The target is a RES domain-containing protein from Phyllobacteriaceae.

Target sequence: MRLWRISNFADLSGRGGMLIDGRWHRQGTPIVYCTDHPSTALLEILVHATRQTVPETYQLIEIDVPEGIETIEPVIGDGWDKDVESTRRQGADFLSANRHALMKIPSAIMPKASNYLLNPNHDDAPRITIAGVYRYPFDSRLIK

Starting binder: QEEREEIIEEAKDFLKELKKAIKNGDDTFFASAYKEAKRLMKELRKYPDSEEARAIKLEILKNMLQFMLNYGGLIDNPKFDELLKLQ

Folding the sequences together gives this model.
Amino acid sequence: MRLWRISNFADLSGRGGMLIDGRWHRQGTPIVYCTDHPSTALLEILVHATRQTVPETYQLIEIDVPEGIETIEPVIGDGWDKDVESTRRQGADFLSANRHALMKIPSAIMPKASNYLLNPNHDDAPRITIAGVYRYPFDSRLIK
Amino acid sequence: QEEREEIIEEAKDFLKELKKAIKNGDDTFFASAYKEAKRLMKELRKYPDSEEARAIKLEILKNMLQFMLNYGGLIDNPKFDELLKLQ
Repeated sequence: MRLWRISNFADLSGRGGMLIDGRWHRQGTPIVYCTDHPSTALLEILVHATRQTVPETYQLIEIDVPEGIETIEPVIGDGWDKDVESTRRQGADFLSANRHALMKIPSAIMPKASNYLLNPNHDDAPRITIAGVYRYPFDSRLIK
Repeated sequence: QEEREEIIEEAKDFLKELKKAIKNGDDTFFASAYKEAKRLMKELRKYPDSEEARAIKLEILKNMLQFMLNYGGLIDNPKFDELLKLQ
């Protein structure tokens, strides 16, 4: 399986999780957020960028998930995107239980797409590797 | 007036440290950067007619976006949305 991420640092250490909260984690724990398609990763940047703040280029990271990596697929109820306490609890449970390297989660910006949480502390995490690193310009037509 | 100038100076000092931390990859500064950015955005927002306050808010947002792209914190991240609302 291929996963995707836009980041200026090409690593899977989850250091960003130590530095800031996200929807599925609280600051202080390693975690990597990935998308199931490179277009979804780009959309995640575009919803946070304005014409005045968008960077000139972005770095796209291709991630290889080999066969046999187990993924937990939690039951996610309606309204999850408006209940950060619930999603952070589910992310915290995934990380602390440490039974799976990956958790499949819905995408708030693309309803038919899935995002994935990677737990860098799981024993299978070293098998999940960067397959490619690419840098592209932002197409100016994407930001109005 | 004096309050506006003081907040602008605080924000300039924060931007200097944020840009330096981004350049050097200084993780110890990033732990508090979001909270300070949010506080300064709230204070600067009190002066909507000030061109300088508006420019500094934009600089804060630009550098915070760069920080989050360095560490991949933008995927589905409500924290950055909170900063955008203070624009």

All structures and binding outcomes here are predictions from a modeled interface, not measurements.

What does N70Q+L74R+F80Y do to the starting binder?

Prediction: It is expected to bind far more weakly, so the start remains the incumbent, the best design so far. Binder N70 hydrogen-bonds to target S7 and N8, while L74 and F80 lean on target H48. The variant has no reliable docked structure, leaving the cause unclear.

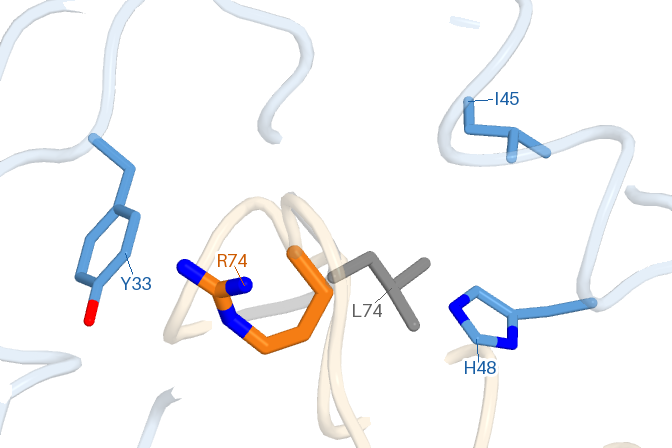
L74R beside target Y33, I45 and H48, with the old side chain gray, the new one orange and target residues blue. These views use one predicted model apiece and draw its polar contacts as dashes; the discussion ignores those that don't recur across predictions.

How does D27Y+I75L fare?

Prediction: Modeled affinity falls. Tyrosine at binder position 27 keeps contact with target L19 but loses the salt bridge to R15. L75 sits much as isoleucine does, yet neighboring L74 stops packing against target I45 and H48. Either mutation could be responsible.

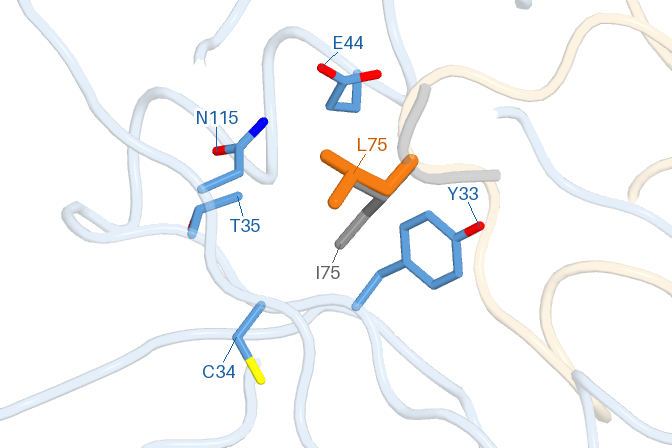
I75L among target Y33, C34, T35, E44 and N115.

What follows from L61Y+N77D+F80R?

Prediction: Computed affinity decreases sharply. Binder Y61 settles against target T53 and R80 bonds to the backbone of target E44, but D77 loses asparagine's hydrogen bond to the backbone of target D21. Aspartate's side chain cannot donate such a bond, which may matter alongside lost packing on target L19 and I20.

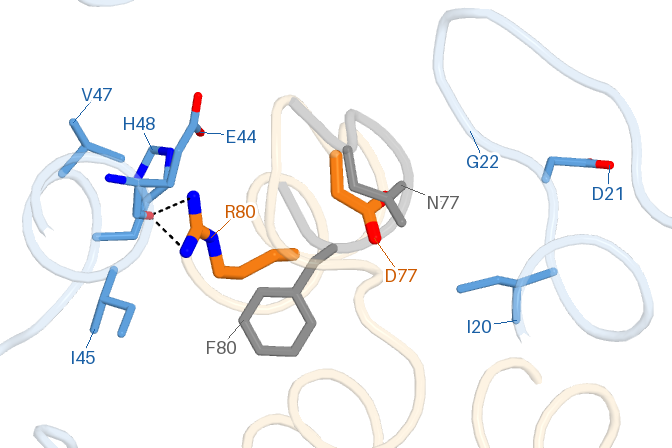
F80R and N77D with target I20, D21, E44 and H48.

Where does A31V+Q66M+Y71A land?

Prediction: It is inferior by the score. Binder positions 31 and 66 only graze the target, before and after. Y71 lies against target F9, R15 and L19, of which alanine keeps only L19. A new backbone bond to target G16 apparently cannot replace the ring.

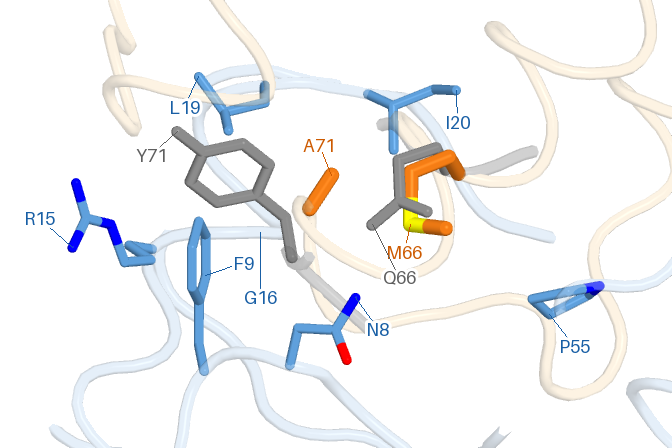
Y71A and Q66M with target N8, F9, R15, G16 and L19.

What is the effect of I75K+F80Y?

Prediction: Modeled affinity falls steeply, and no dependable pose emerges. Binder I75 normally nestles against target Y33, C34, T35 and E44, where burying lysine could be costly. However, F80Y alters a partner of target H48 and also appears in the first variant, so it is suspect too.

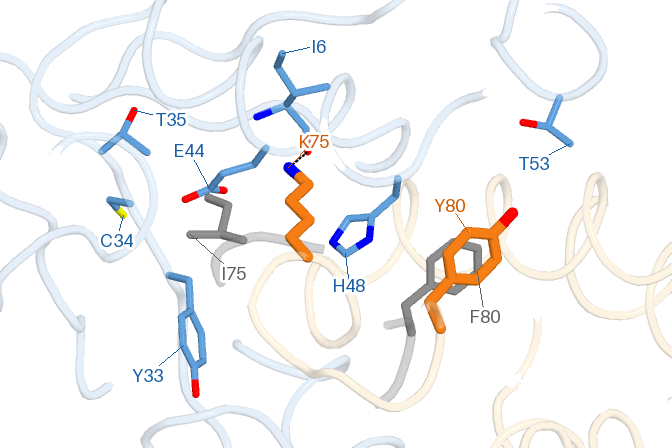
I75K and F80Y with target Y33, C34, T35, E44 and H48.

How does L58I+L65K compare?

Prediction: It is expected to bind much more weakly, and its placement is uncertain. In the incumbent, L58 rests on target Q52 and L65 on target T53. A charge at 65 may spoil this packing.

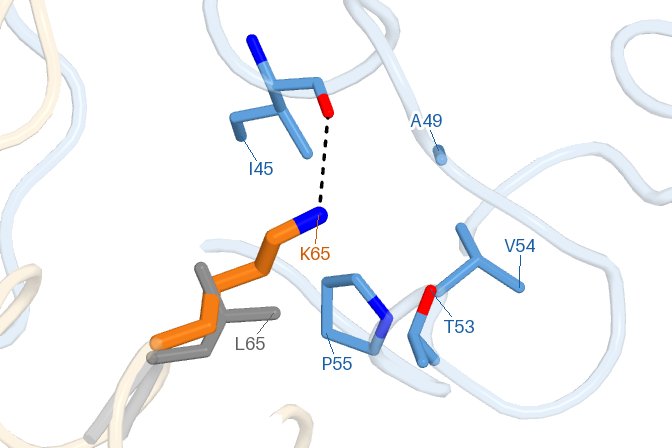
L65K near target I45, A49, T53, V54 and P55.

What happens with D27P+L65M+G73I?

Prediction: Computed affinity rises, and this variant becomes the incumbent. Binder M65 keeps target T53 and also reaches A49. Where glycine has no lasting contact, I73 meets target G16, I20, H25 and Y33. The added nonpolar packing plausibly outweighs the lost salt bridge from binder D27 to target R15, though no mutation is tested alone.

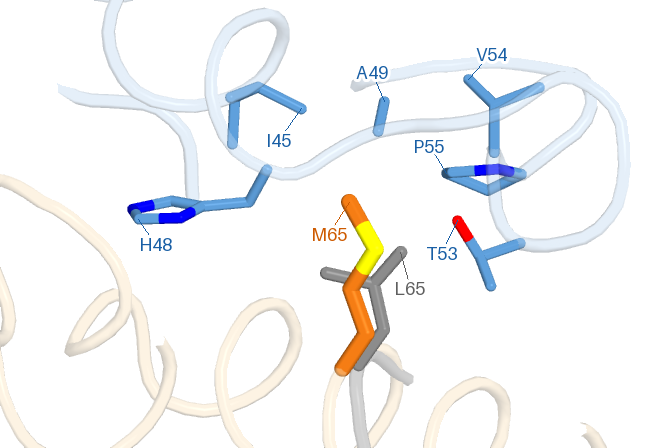
L65M near target I45, H48, A49 and T53.

What does L58F+M65I+Q66T do to this incumbent?

Prediction: Modeled affinity decreases. Binder F58 still meets target Q52 and T66 remains peripheral, but I65 touches target T53 without reaching A49. The shorter, branched side chain may fill this spot less well than methionine.

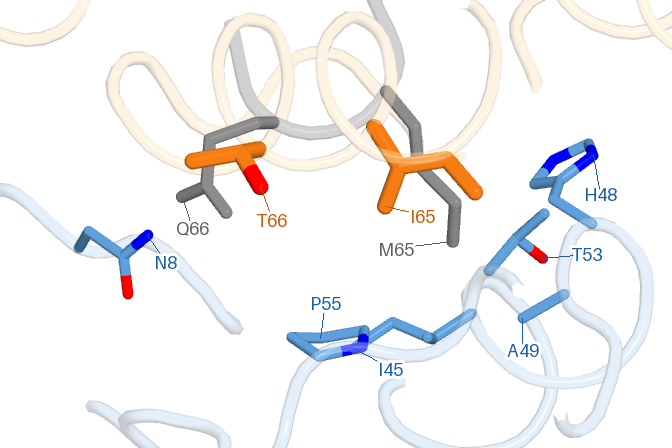
M65I and Q66T with target N8, A49, T53 and P55.

How does M65G+Q66R+Y71M fare?

Prediction: It is far inferior by the score, with no trustworthy complex to inspect. The binder gives up both the methionine against target A49 and T53 and the ring against target F9, R15, G16 and L19. Glycine may also destabilize the binder's third helix.

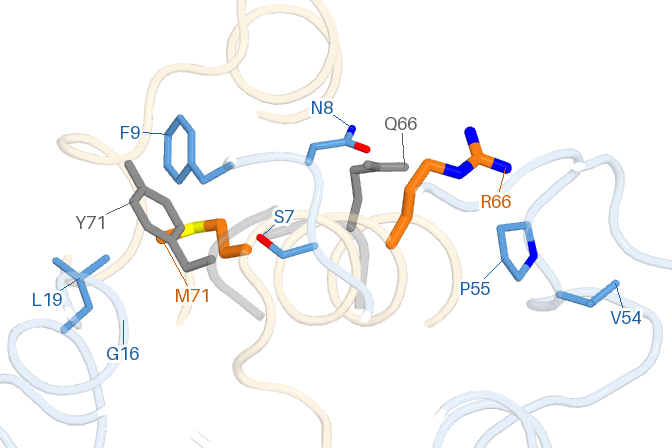
Y71M and Q66R with target N8, F9, G16, L19 and P55.

What comes of Y34V+Q66N+L84T?

Prediction: It is expected to bind more weakly. Binder V34 still touches target I20, and T84 target H48, though smaller side chains probably cover them less fully. Elsewhere, binder A31 and N70 lose backbone hydrogen bonds to target Q27 and N8, respectively.

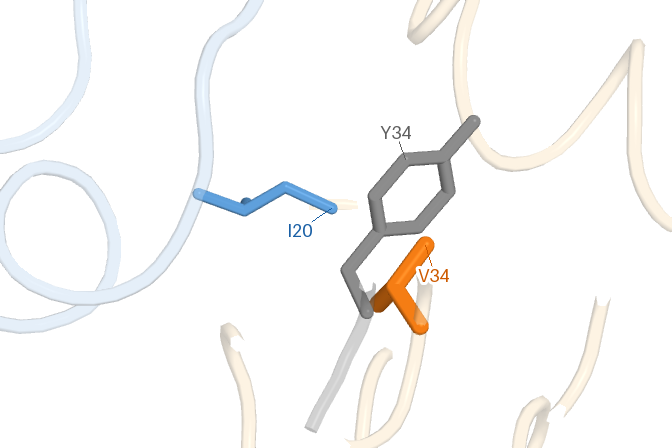
Y34V beside target I20.

Where does L15A+R45A+L58I land?

Prediction: Computed affinity is essentially unchanged, and the incumbent stays. Binder positions 15 and 45 make no lasting target contact, and I58 meets target Q52 as leucine does. This tolerance suggests that L65K is the harmful half of the earlier L58I+L65K.

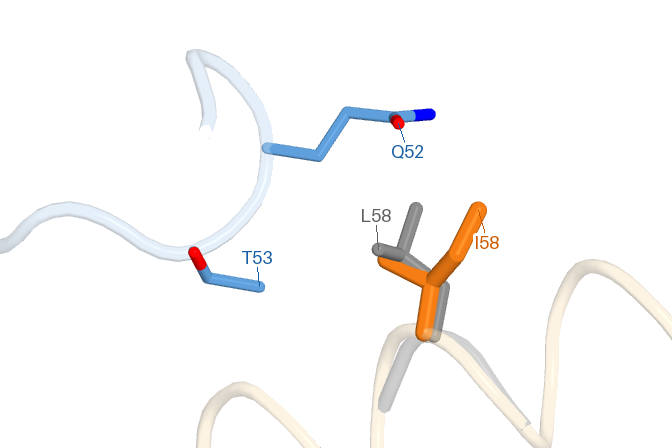
L58I beside target Q52 and T53.

What is the effect of F67M+N70Q+D76E?

Prediction: Modeled affinity falls sharply. Binder E76 keeps the salt bridge to target R23 and adds hydrogen bonds to target A108 and N115. However, M67 leaves target L19, and Q70 loses asparagine's side-chain bond to target N8 and backbone bond to F9. Extra contacts in one place need not compensate for disruption in another.

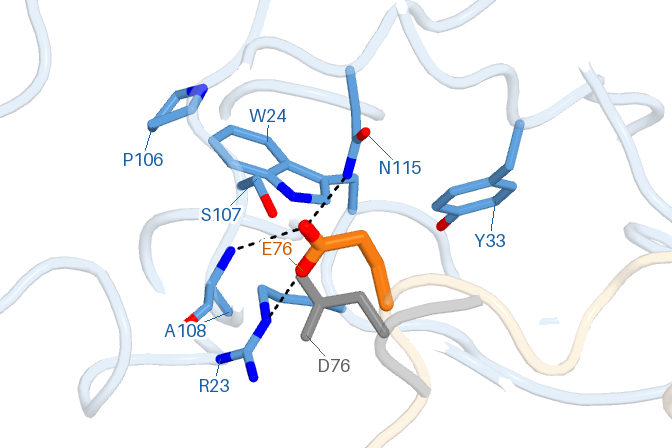
D76E among target R23, W24, Y33, A108 and N115.

How does A31V+Y71R compare?

Prediction: It is expected to bind far more weakly. Binder V31 loses the backbone bond to target Q27. R71 retains most of tyrosine's partners but not target R15, perhaps because the positive charges repel. Neighboring N70 also loses its backbone bond to target N8.

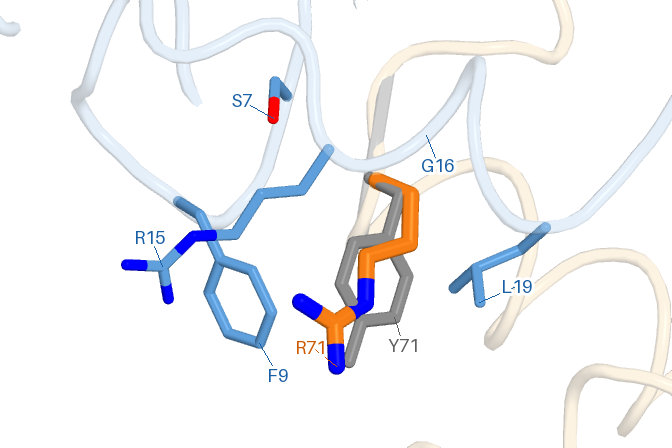
Y71R among target S7, F9, R15, G16 and L19.

What follows from F30V+L58R+K79L?

Prediction: Computed affinity decreases. Binder V30 and R58 retain target L19 and Q52, respectively. L79 gives up lysine's salt bridge to target D21, but also removes a like charge near target R88. These mixed changes identify no single cause.

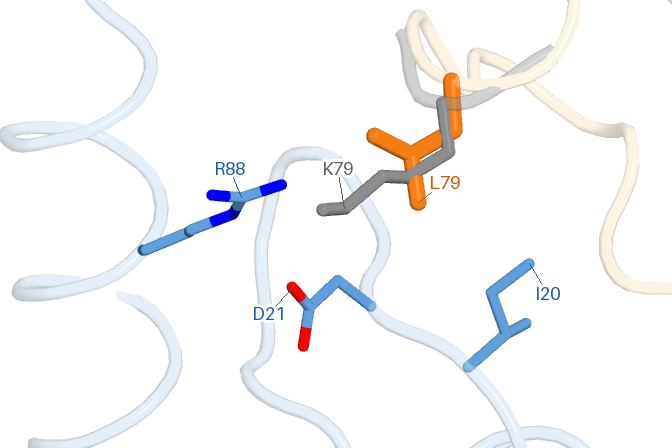
K79L with target I20, D21 and R88.

What happens with L58V+L74P+D81V?

Prediction: It is expected to bind more tightly and becomes the incumbent. Binder V58 stays on target Q52, while position 74 moves from target I45 and H48 to Y33. V81 replaces a hydrogen bond to target H48 with packing. Binder G72 gains a backbone bond to target S7, so proline may set the loop in a useful shape, although its contribution is not isolated.

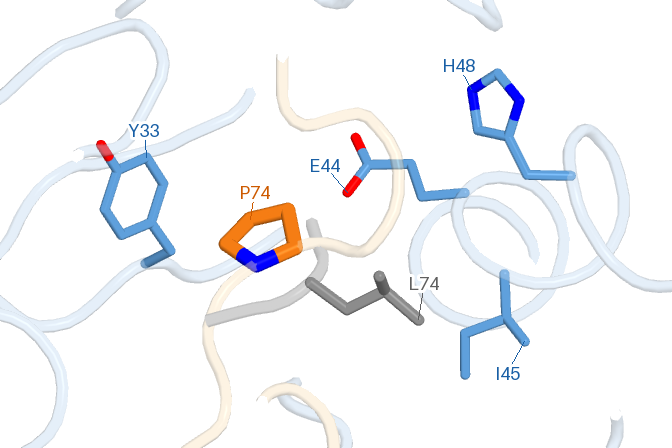
L74P with target Y33, E44, I45 and H48.

What does F30D+G72L do?

Prediction: Modeled affinity falls steeply. Binder L72 reaches target I20 but forfeits glycine's backbone bonds to target R5 and S7, perhaps because the loop needs glycine's flexibility. D30 meanwhile puts a charge against nonpolar target L19.

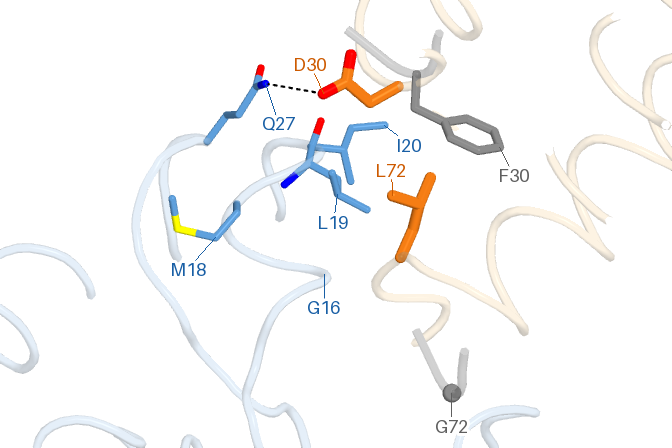
G72L and F30D near target G16, L19 and I20, with the old binder laid onto the new pose.

How does E2L+F67N+L84V fare?

Prediction: It is about level by the score and is not carried forward. Binder position 2 has no lasting target contact, N67 lets go of target L19 and I20, and V84 only brushes target H48. New contacts from binder D76 to target E44 and binder F80 to target H48 may compensate.

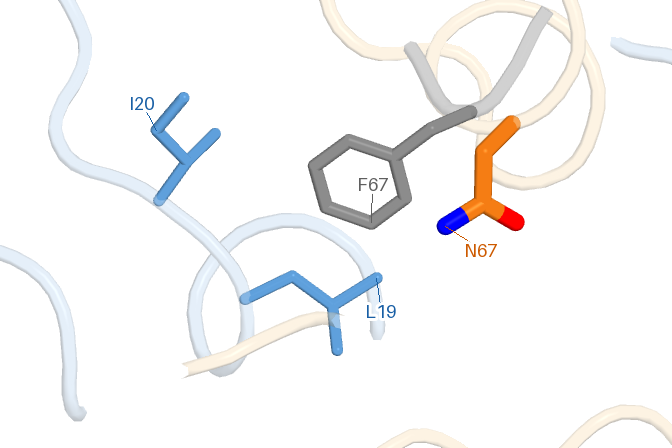
F67N beside target L19 and I20.

What comes of N63Y+K79E?

Prediction: Computed affinity increases, and both mutations are kept. Binder position 63 makes no lasting target contact either way. E79 trades lysine's salt bridge with target D21 for one with target R88 and adds packing on target I20. That exchange plausibly helps despite the like charge of D21 nearby, though an indirect effect of Y63 remains possible.

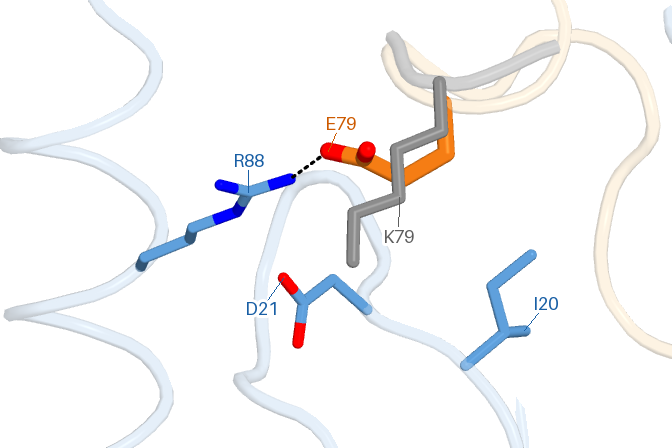
K79E with target I20, D21 and R88.

This last incumbent is the best design overall. It carries D27P+L58V+N63Y+L65M+G73I+L74P+K79E+D81V and is predicted to bind far more tightly than the start, through a confidently modeled interface.

Final binder: QEEREEIIEEAKDFLKELKKAIKNGDPTFFASAYKEAKRLMKELRKYPDSEEARAIKVEILKYMMQFMLNYGIPIDNPEFVELLKLQ

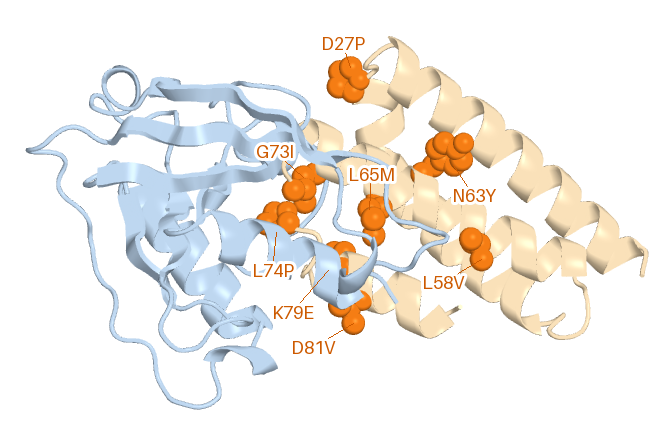
The final complex, with the target pale blue, the binder pale orange and side chains that differ from the start as orange spheres.

For this target, the predictions favor a binder whose residues 69 to 72 hydrogen-bond to target R5, S7, N8 and F9, with asparagine at 70, tyrosine at 71 and glycine at 72. They favor nonpolar packing around that segment: F30 on target L19, M65 on target A49 and T53, I73 on target G16 and I20, P74 on target Y33, and I75, F80 and V81 around target H48. The preferred polar partners are D76 for target R23, N77 for the backbone of target D21, and E79 for target R88.

Binder position 58 accepts several aliphatic side chains, and the ring at 67 appears dispensable. Because mutations come in groups, the warnings are inferences, but the predictions argue against adding charge at 30, 65 or 75, lengthening N70, replacing Y71 or F80, and putting bulk at 72.